# Reading the interface between a minibinder and a mycobacterial TPR protein

The binder covers a largely helical surface of a MalT-like TPR region domain-containing protein from Mycobacterium, running from the leucines and arginines near the start of the chain to helices further along. The target sequence shown may be a single domain of the protein.

Target: MAERLLTRSDALLDGTDLPAATADRLAVRRRWVGAELAMASGDGTTAVSRAQEAVDLAQAMTGASARHRIKSDVVLAAALCSSGAVKRARDVAQQALEATEPLGLRPLRWALACLLIDTGSITVEAQGLRELIEIRDICAGEVQRAGGIWRTA

Starting minibinder, 94 residues: SIITKSYQKLNSAAIEMAEFIIKNYPEIEDIIKEGDEEKAYQLLKKVYKEDPEEVKKLIKEDPDIEEEDLNEKTIIIILLIFVFSYPVIQMMLS

In silico complex, binder last:
């Protein structure tokens, strides 16, 4: 149903003469939405497949975009959780979290910390958990001070 | 789940766009139920034609969209992706 509605966007992306950077960004976002739809439908296998496509497309973008790469990792980690592959999800999220340290992508860093807290409470040392909570709280505070809109950081 | 909540906050512009369209173009609910992509396309063209400044405002606030993406053809593709994202689908499924 909703996947059919996204078919029009696929046709437009293929048939419209867009600047390459624009087409790349939209192609990645289309895959994020495809993964979200699959997770909402309980189809973890499709969710992981679409999220992996987003990761690959973000790495291949004409203009490098750390935001698109990291957000694709967030989507992939969520899809892996939805499919039951929690260890893989945590590996993806941990690597993305480390990559955000120099980049100032606070909403994405917040989301990664939330995922790691939620999935790792049994296996994470008390010090590691405290650090994740601090990251989460600092990033949330910075977004709130920027106007409470989760668009920038 | 906490993952769902954090992800929704990352997509606040798309959520605001979907809420705007649902409120002001309530026929979108029937279009989603029917799964008719041509009707969705025509409705989103109508939305942009009638409310171009609100559409541009919401799109500009999305960090994953660049200023160079703000032309008519691109905006319609963005609207298709924004409106039929997770928040709209959850509203229709619940």
């Amino acid at each position: 149903m909703a996947e059919r509605l996204l078919t029009r966007s696929d046709a437009l992306l293929d048939g419209t003469d867009l600047p390459a950077a624009t087409a790349d960004r939209l192609a990645v976002r289309r895959r994020w939405v495809g993964a979200e739809l699959a997770m909402a439908s309980g189809d973890g296998t499709t969710a992981v497949s679409r999220a992996q496509e987003a990761v690959d497309l973000a790495q291949a973008m004409t203009g490098a975009s750390a935001r698109h790469r990291i957000k694709s990792d967030v989507v992939l980690a969520a899809a892996l959780c939805s499919s039951g592959a929690v260890k893989r999800a945590r590996d993806v999220a941990q690597q993305a979290l480390e990559a955000t340290e120099p980049l100032g992508l606070r909403p994405l860093r917040w989301a990664l910390a939330c995922l790691l807290i939620d999935t790792g409470s049994i296996t994470v040392e008390a010090q590691g958990l405290r650090e994740l909570i601090e990251i989460r709280d600092i990033c949330a505070g910075e977004v709130q001070r920027a106007g409470g809109i989760w668009r920038t950081a | 789940s906490i993952i769902t909540k954090s992800y929704q906050k990352l997509n606040s512009a798309a959520i605001e766009m979907a809420e705007f369209i649902i409120k002001n173009y309530p026929e979108i609910e029937d279009i989603i139920k029917e799964g008719d992509e041509e009707k969705a396309y025509q409705l989103l063209k109508k939305v942009y034609k009638e409310d171009p400044e609100e559409v541009k405002k919401l799109i500009k606030e999305d960090p994953d969209i660049e200023e160079e993406d703000l032309n008519e053809k691109t905006i319609i593709i963005i609207l298709l992706i924004f409106v039929f994202s997770y928040p709209v689908i959850q509203m229709m499924l619940s």

All structures and outcomes here are computed rather than measured, with the effect of each edit inferred from how a predicted interface is rated. Each trial edits the best design so far, called the reference, and is compared with it. The starting design is the first reference. Edits are always in the binder, and target residues are identified as such.

## Around the target's N-terminal helices

Trial 1. What happens with D62K+F84M, in the binder's acidic loop and helix 5?

Result: The pair is predicted to be deleterious and is not kept. Binder D62 forms a salt bridge with target R29, whereas lysine puts a positive charge beside that arginine. M84 retains the phenylalanine's contact with target L5 and also reaches target L6 and S9. Charge repulsion is a plausible cause, although the two edits are not separated.

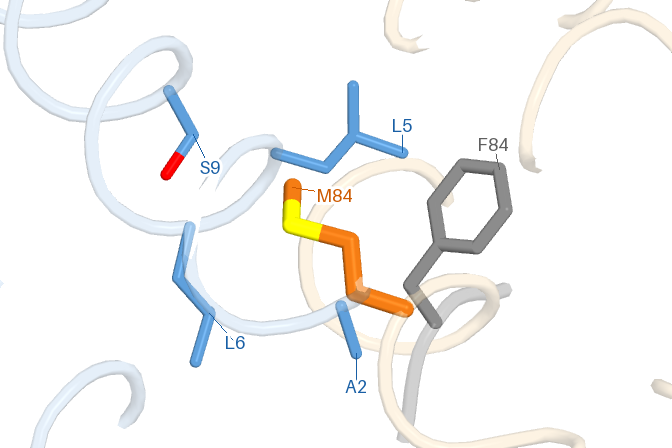
F84M is shown with the old side chain in gray, the new one in orange, and target A2, L5, L6 and S9 in blue. Dashes in these pictures mark polar contacts in a single prediction; the text goes by what most predictions agree on, which may be fewer bonds.

Trial 2. How does the design respond to I65D, in the same loop?

Result: This edit is predicted to be severely damaging. I65 only grazes target R29, and D65 has no lasting target contact, so direct contacts explain little. Elsewhere, binder Y41 loses target R8, and binder E61 loses packing and a backbone hydrogen bond with target R151. The isoleucine may support the shape of a loop already crowded with negative charge.

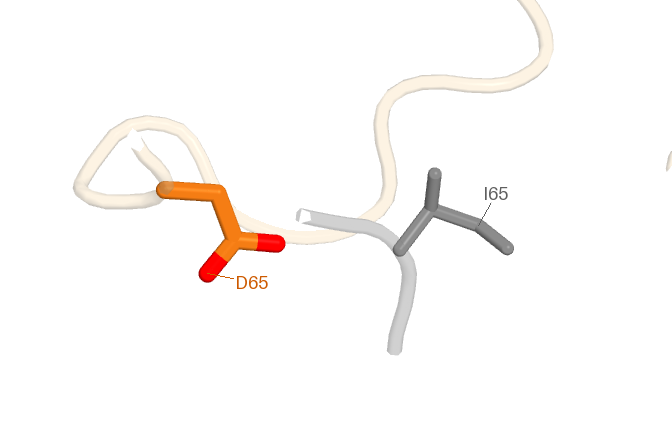
I65D is shown with the reference binder overlaid on the variant's pose, and no target residue near enough to draw.

Trial 3. What does E37D, a shorter acid in helix 3, do?

Result: It is predicted to be neutral, so the reference stands. E37 lies against target L5 and R8. D37 lies against target R4 and L5 and forms salt bridges with both arginines. These bring no clear gain, perhaps because water competes for charged groups at a protein's surface.

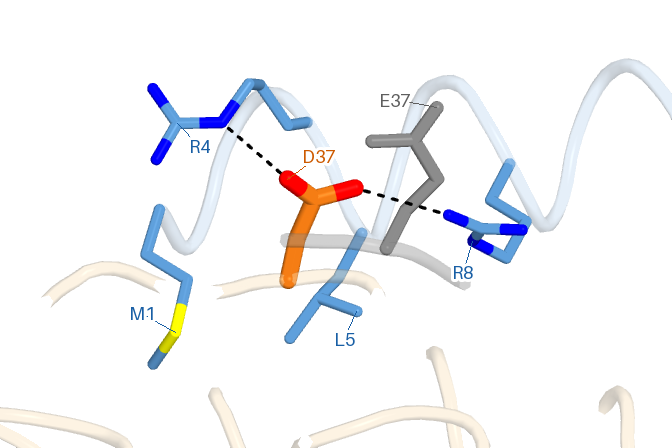
E37D appears beside target M1, R4, L5 and R8.

Trial 4. How does D62E+L80W fare, with larger residues in the loop and helix 5?

Result: The combination is predicted to be damaging and is dropped. E62 preserves the salt bridge with target R29. L80 touches target R8 and S9, while W80 adds target L5 and L12 and a hydrogen bond to the L5 backbone. However, binder Y41 loses target R8, and binder E61 loses some contact with target R151. The bulky ring may displace its neighbours, or the longer acid may strain the loop.

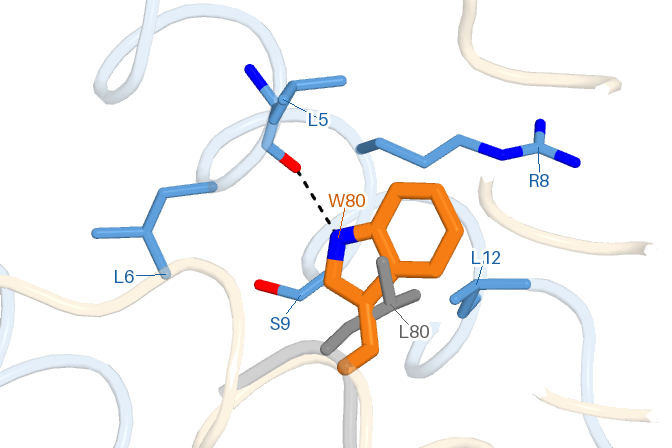
L80W is drawn with target L5, L6, R8, S9 and L12.

## Helix 1 and the surrounding contacts

Trial 5. What follows from K9T+I89V, in helices 1 and 6?

Result: These edits are predicted to be tolerated, without displacing the reference. Like the lysine, T9 rests against target W110 and W150, and V89 keeps the isoleucine's contact with target L37. Both smaller residues seem to do the same job. Binder E61 and P63 lose packing against target R151 at no evident cost.

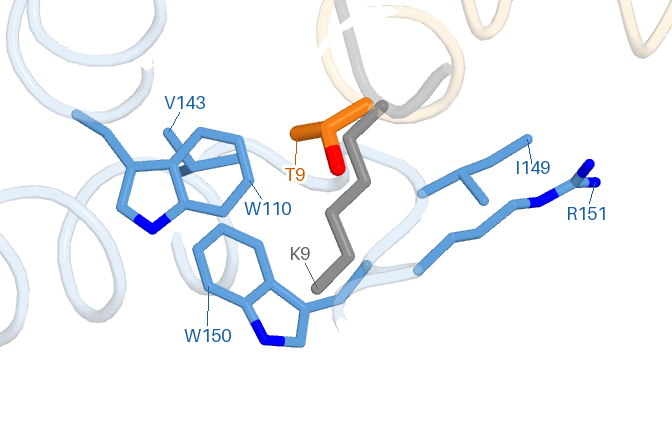
K9T is shown with target W110, V143, I149, W150 and R151.

Trial 6. What is the effect of Y7K, which trades a ring in helix 1 for a positive charge?

Result: The exchange is predicted to be deleterious, and Y7 stays. The tyrosine hydrogen-bonds to target E36 and fits against target V74 and V75, whereas lysine finds no stable partner. Binder L10 also loses target A111, and binder N11 loses its hydrogen bond to target K71. In this reference, the ring appears to help seat helix 1.

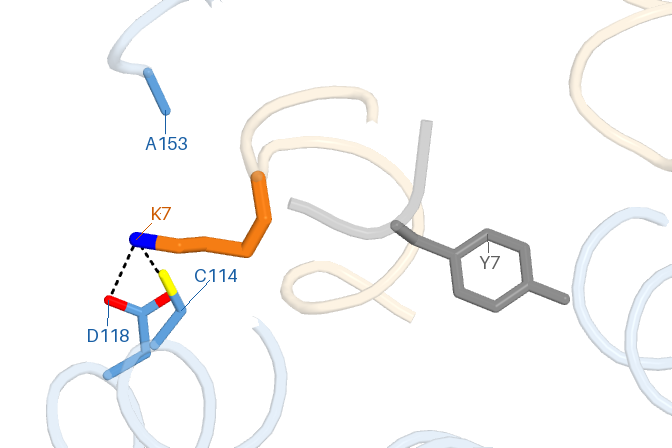
Y7K is shown with the reference binder overlaid on the variant's pose, alongside target C114, D118 and A153.

Trial 7. How does E61D+I81T, in helices 4 and 5, compare with the reference?

Result: It is predicted to be neutral and is not carried forward. D61 keeps the salt bridge with target R151 but gives up the packing and backbone hydrogen bond. I81 touches target R29, R30 and V33, while T81 meets only R29, adding a hydrogen bond to it. That bond and new contacts elsewhere, including a salt bridge from binder E37 to target R4, may offset the losses.

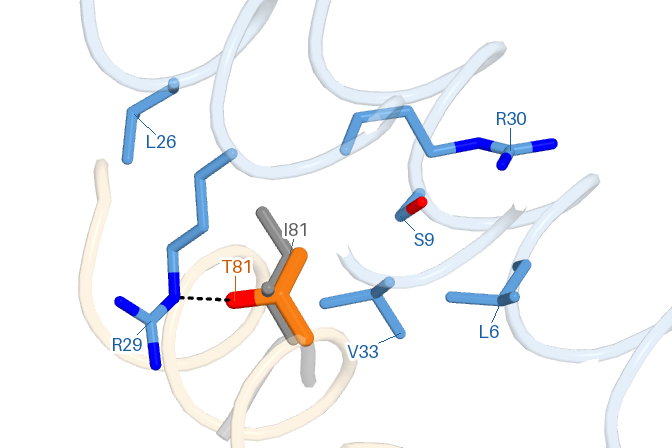
I81T sits among target L6, S9, L26, R29, R30 and V33.

Trial 8. What happens when helix 1 and the loop change together in K9I+I65D?

Result: This variant is predicted to be strongly deleterious. I9 keeps the lysine's contacts with target W110 and W150, and residue 65 only brushes target R29 before and after. Binder S6 loses target W110, and binder Y7 loses target V75 and its hydrogen bond to target E36. Because I65D alone is severely damaging in trial 2, it is the likelier cause.

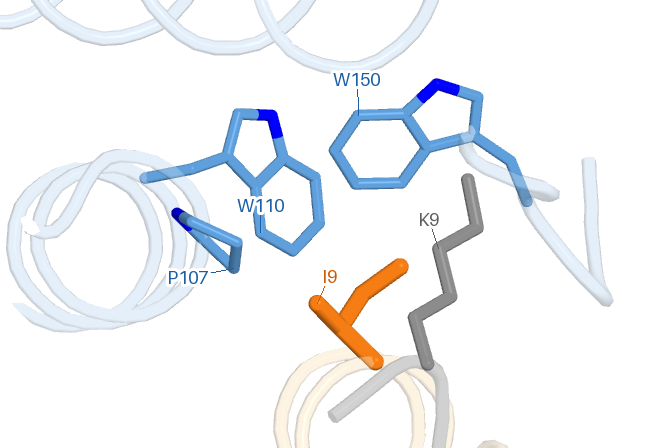
K9I is drawn beside target P107, W110 and W150.

Trial 9. What does N11E+I32V, in helices 1 and 2, do?

Result: The pair is predicted to be tolerated, leaving the reference unchanged. N11 hydrogen-bonds to target K71, whereas E11 forms salt bridges with target R29 and K71. V32 loses the isoleucine's contact with target L5 and scarcely reaches target M1. An acid suits this basic patch, but any gain may be cancelled by losses, which include the hydrogen bond from binder Y7 to target E36.

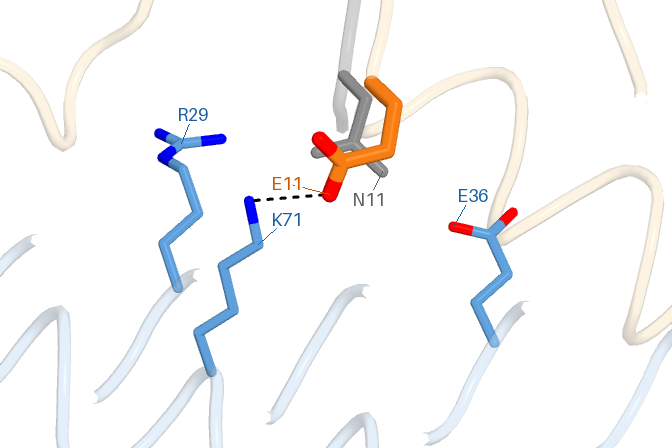
N11E appears with target R29, E36 and K71.

## Helix 5 against the target's leucines

Trial 10. How does I77F, which brings an aromatic ring to helix 5, fare?

Result: The ring is predicted to be neutral, and I77 is retained. Isoleucine nestles against target L12, L13 and L26. Phenylalanine keeps the last two and exchanges target L12 for S9 and R30. The patch seems to accept either hydrophobic shape.

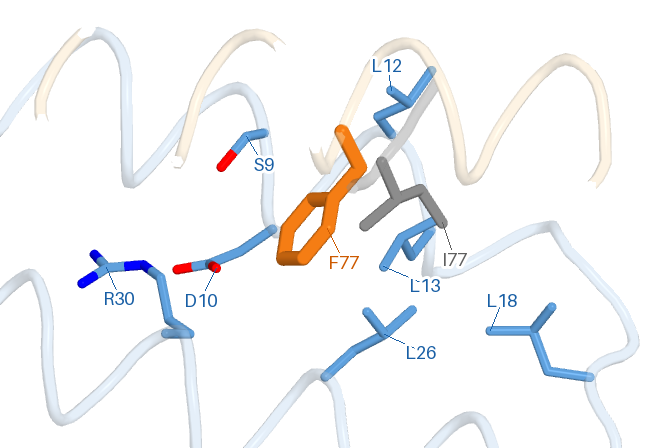
I77F is shown with target S9, D10, L12, L13, L18, L26 and R30.

## Along helix 1

Trial 11. What follows when S6I replaces a small polar residue with a branched hydrophobic one?

Result: S6I is predicted to be advantageous, and this design becomes the reference. Serine touches target W110, A111 and C114, and isoleucine extends the contact to target L115. A nonpolar side chain probably fills this mostly hydrophobic site better. The gain comes even though binder Y7 loses target V75 and its hydrogen bond to target E36, and binder L10 loses target A111.

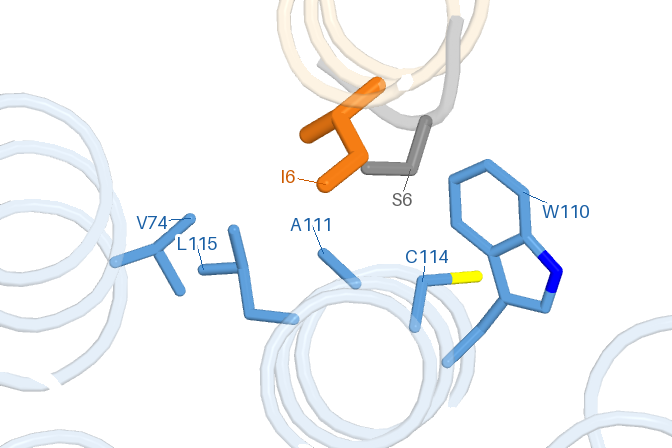
S6I is drawn with target V74, W110, A111, C114 and L115.

Trial 12. With I6 in place, what does Y7K do?

Result: Here it is predicted to be tolerated, though it is not adopted. Y7 now touches only target E36, and K7 lies along target E36 and M39. The contrast with trial 6 suggests that the tyrosine has less to lose in this reference, and that I6 may hold the helix in place. An edit's effect can depend on its neighbours.

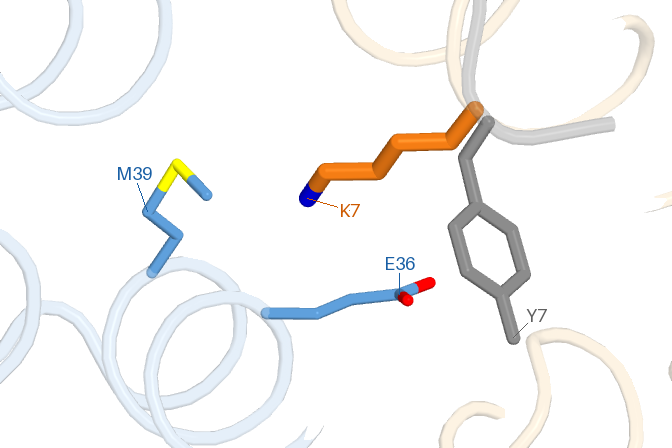
Y7K appears beside target E36 and M39.

Trial 13. What is the effect of Y7F, which removes only a hydroxyl group?

Result: The edit is predicted to be beneficial and joins S6I in the reference. Where tyrosine meets only target E36, phenylalanine also reaches target M39, V75 and A78. The hydroxyl makes no hydrogen bond to the target once I6 is present, so removing it may let the ring settle against these nonpolar residues. Binder N11 switches its hydrogen bond from target K71 to target E36.

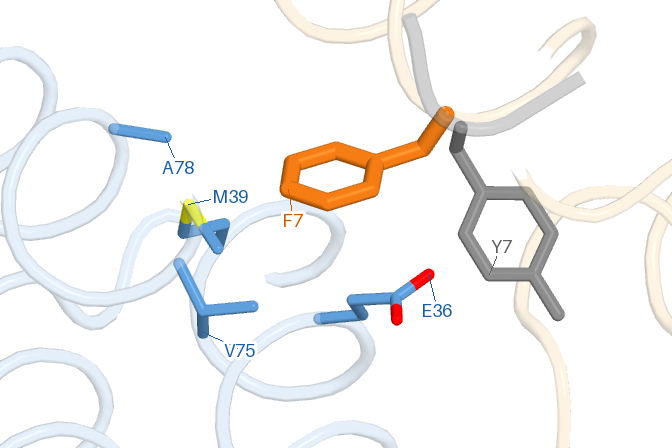
Y7F is shown among target E36, M39, V75 and A78.

Trial 14. How does E16Y+E19W, further along helix 1, compare?

Result: Together these edits are predicted to be neutral, and neither is kept. Neither glutamate holds a contact with the target in this reference. Y16 just skims target I149, and W19 finds no consistent partner. Large aromatic residues seem to offer little this far from the target surface.

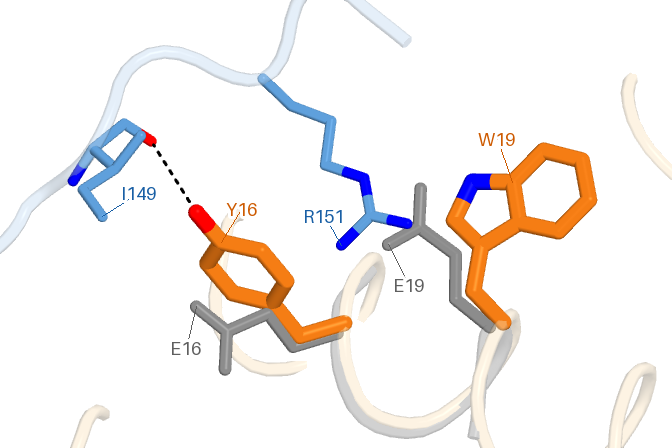
E16Y+E19W is drawn with target I149 and R151.

Trial 15. What happens with Q8M, next to binder F7?

Result: Methionine is predicted to be tolerated, and the reference stays as it is. Neither side chain engages the target consistently. Adjacent residues in a helix point about 100 degrees apart, so position 8 probably faces away from the surface that positions 6 and 7 meet.

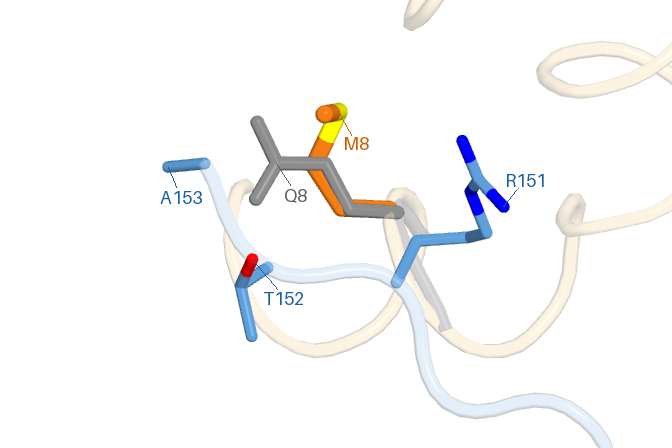
Q8M appears with target R151, T152 and A153.

## The C-terminal end of helix 5

Trial 16. How does the design respond to I81L+F84A, which reshapes one side chain and shrinks another?

Result: The pair is predicted to be advantageous and enters the reference. I81 touches target R29 and V33, while L81 meets target S9, R29 and R30. Despite its size, A84 keeps the phenylalanine's contact with target L5 and adds target L6. Binder V83 also gains target L5, suggesting that the helix sits closer. Neither edit is tested alone, so the credit belongs to the pair.

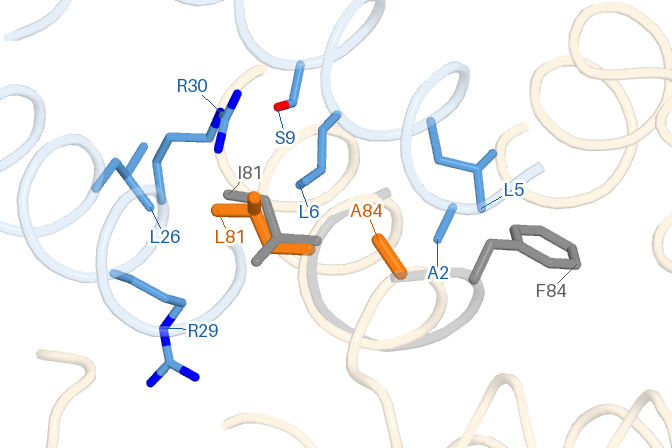
I81L+F84A is shown with target A2, L5, L6, S9, L26, R29 and R30.

## The whole interface

The best design carries S6I+Y7F+I81L+F84A, a combination predicted to be strongly advantageous relative to the start.

Final design: SIITKIFQKLNSAAIEMAEFIIKNYPEIEDIIKEGDEEKAYQLLKKVYKEDPEEVKKLIKEDPDIEEEDLNEKTIIIILLLFVASYPVIQMMLS

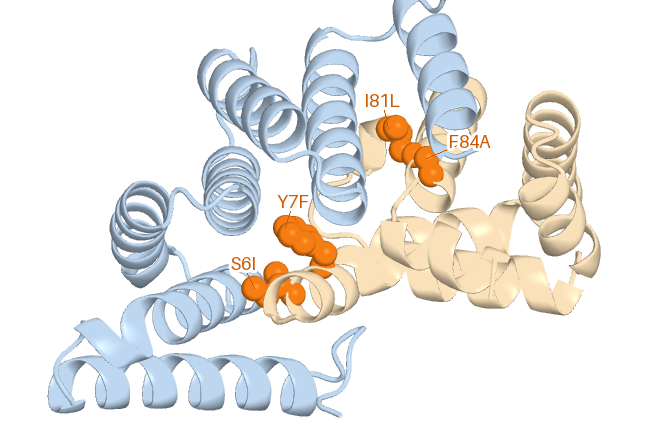
The final complex shows the target in pale blue and the binder in pale orange, with side chains that differ from the start as orange spheres.

On binder helix 1, the predictions favor isoleucine at position 6, against target W110, A111, C114 and L115. Alongside it, they favor phenylalanine at position 7, against target M39, V75 and A78. Position 9 appears flexible, while added hydrophobic bulk at positions 8, 16 and 19 brings no predicted gain.

On binder helix 5, they favor a hydrophobic residue at position 77, leucine at 80, and leucine at 81 paired with alanine at 84. Acidic binder residues complete the modelled interface: E37 and E38 meet target R8, D62 and D64 meet target R29, and E68 and D69 meet target R25. Extra salt bridges bring no clear benefit in the variants that add them.

The clearest thing to avoid is aspartate in place of binder I65, even though that residue hardly meets the target. The predictions also disfavor lysine at position 7 while position 6 is serine. A positive charge at 62 and tryptophan at 80 are suspect as well, though each is tested only as part of a pair.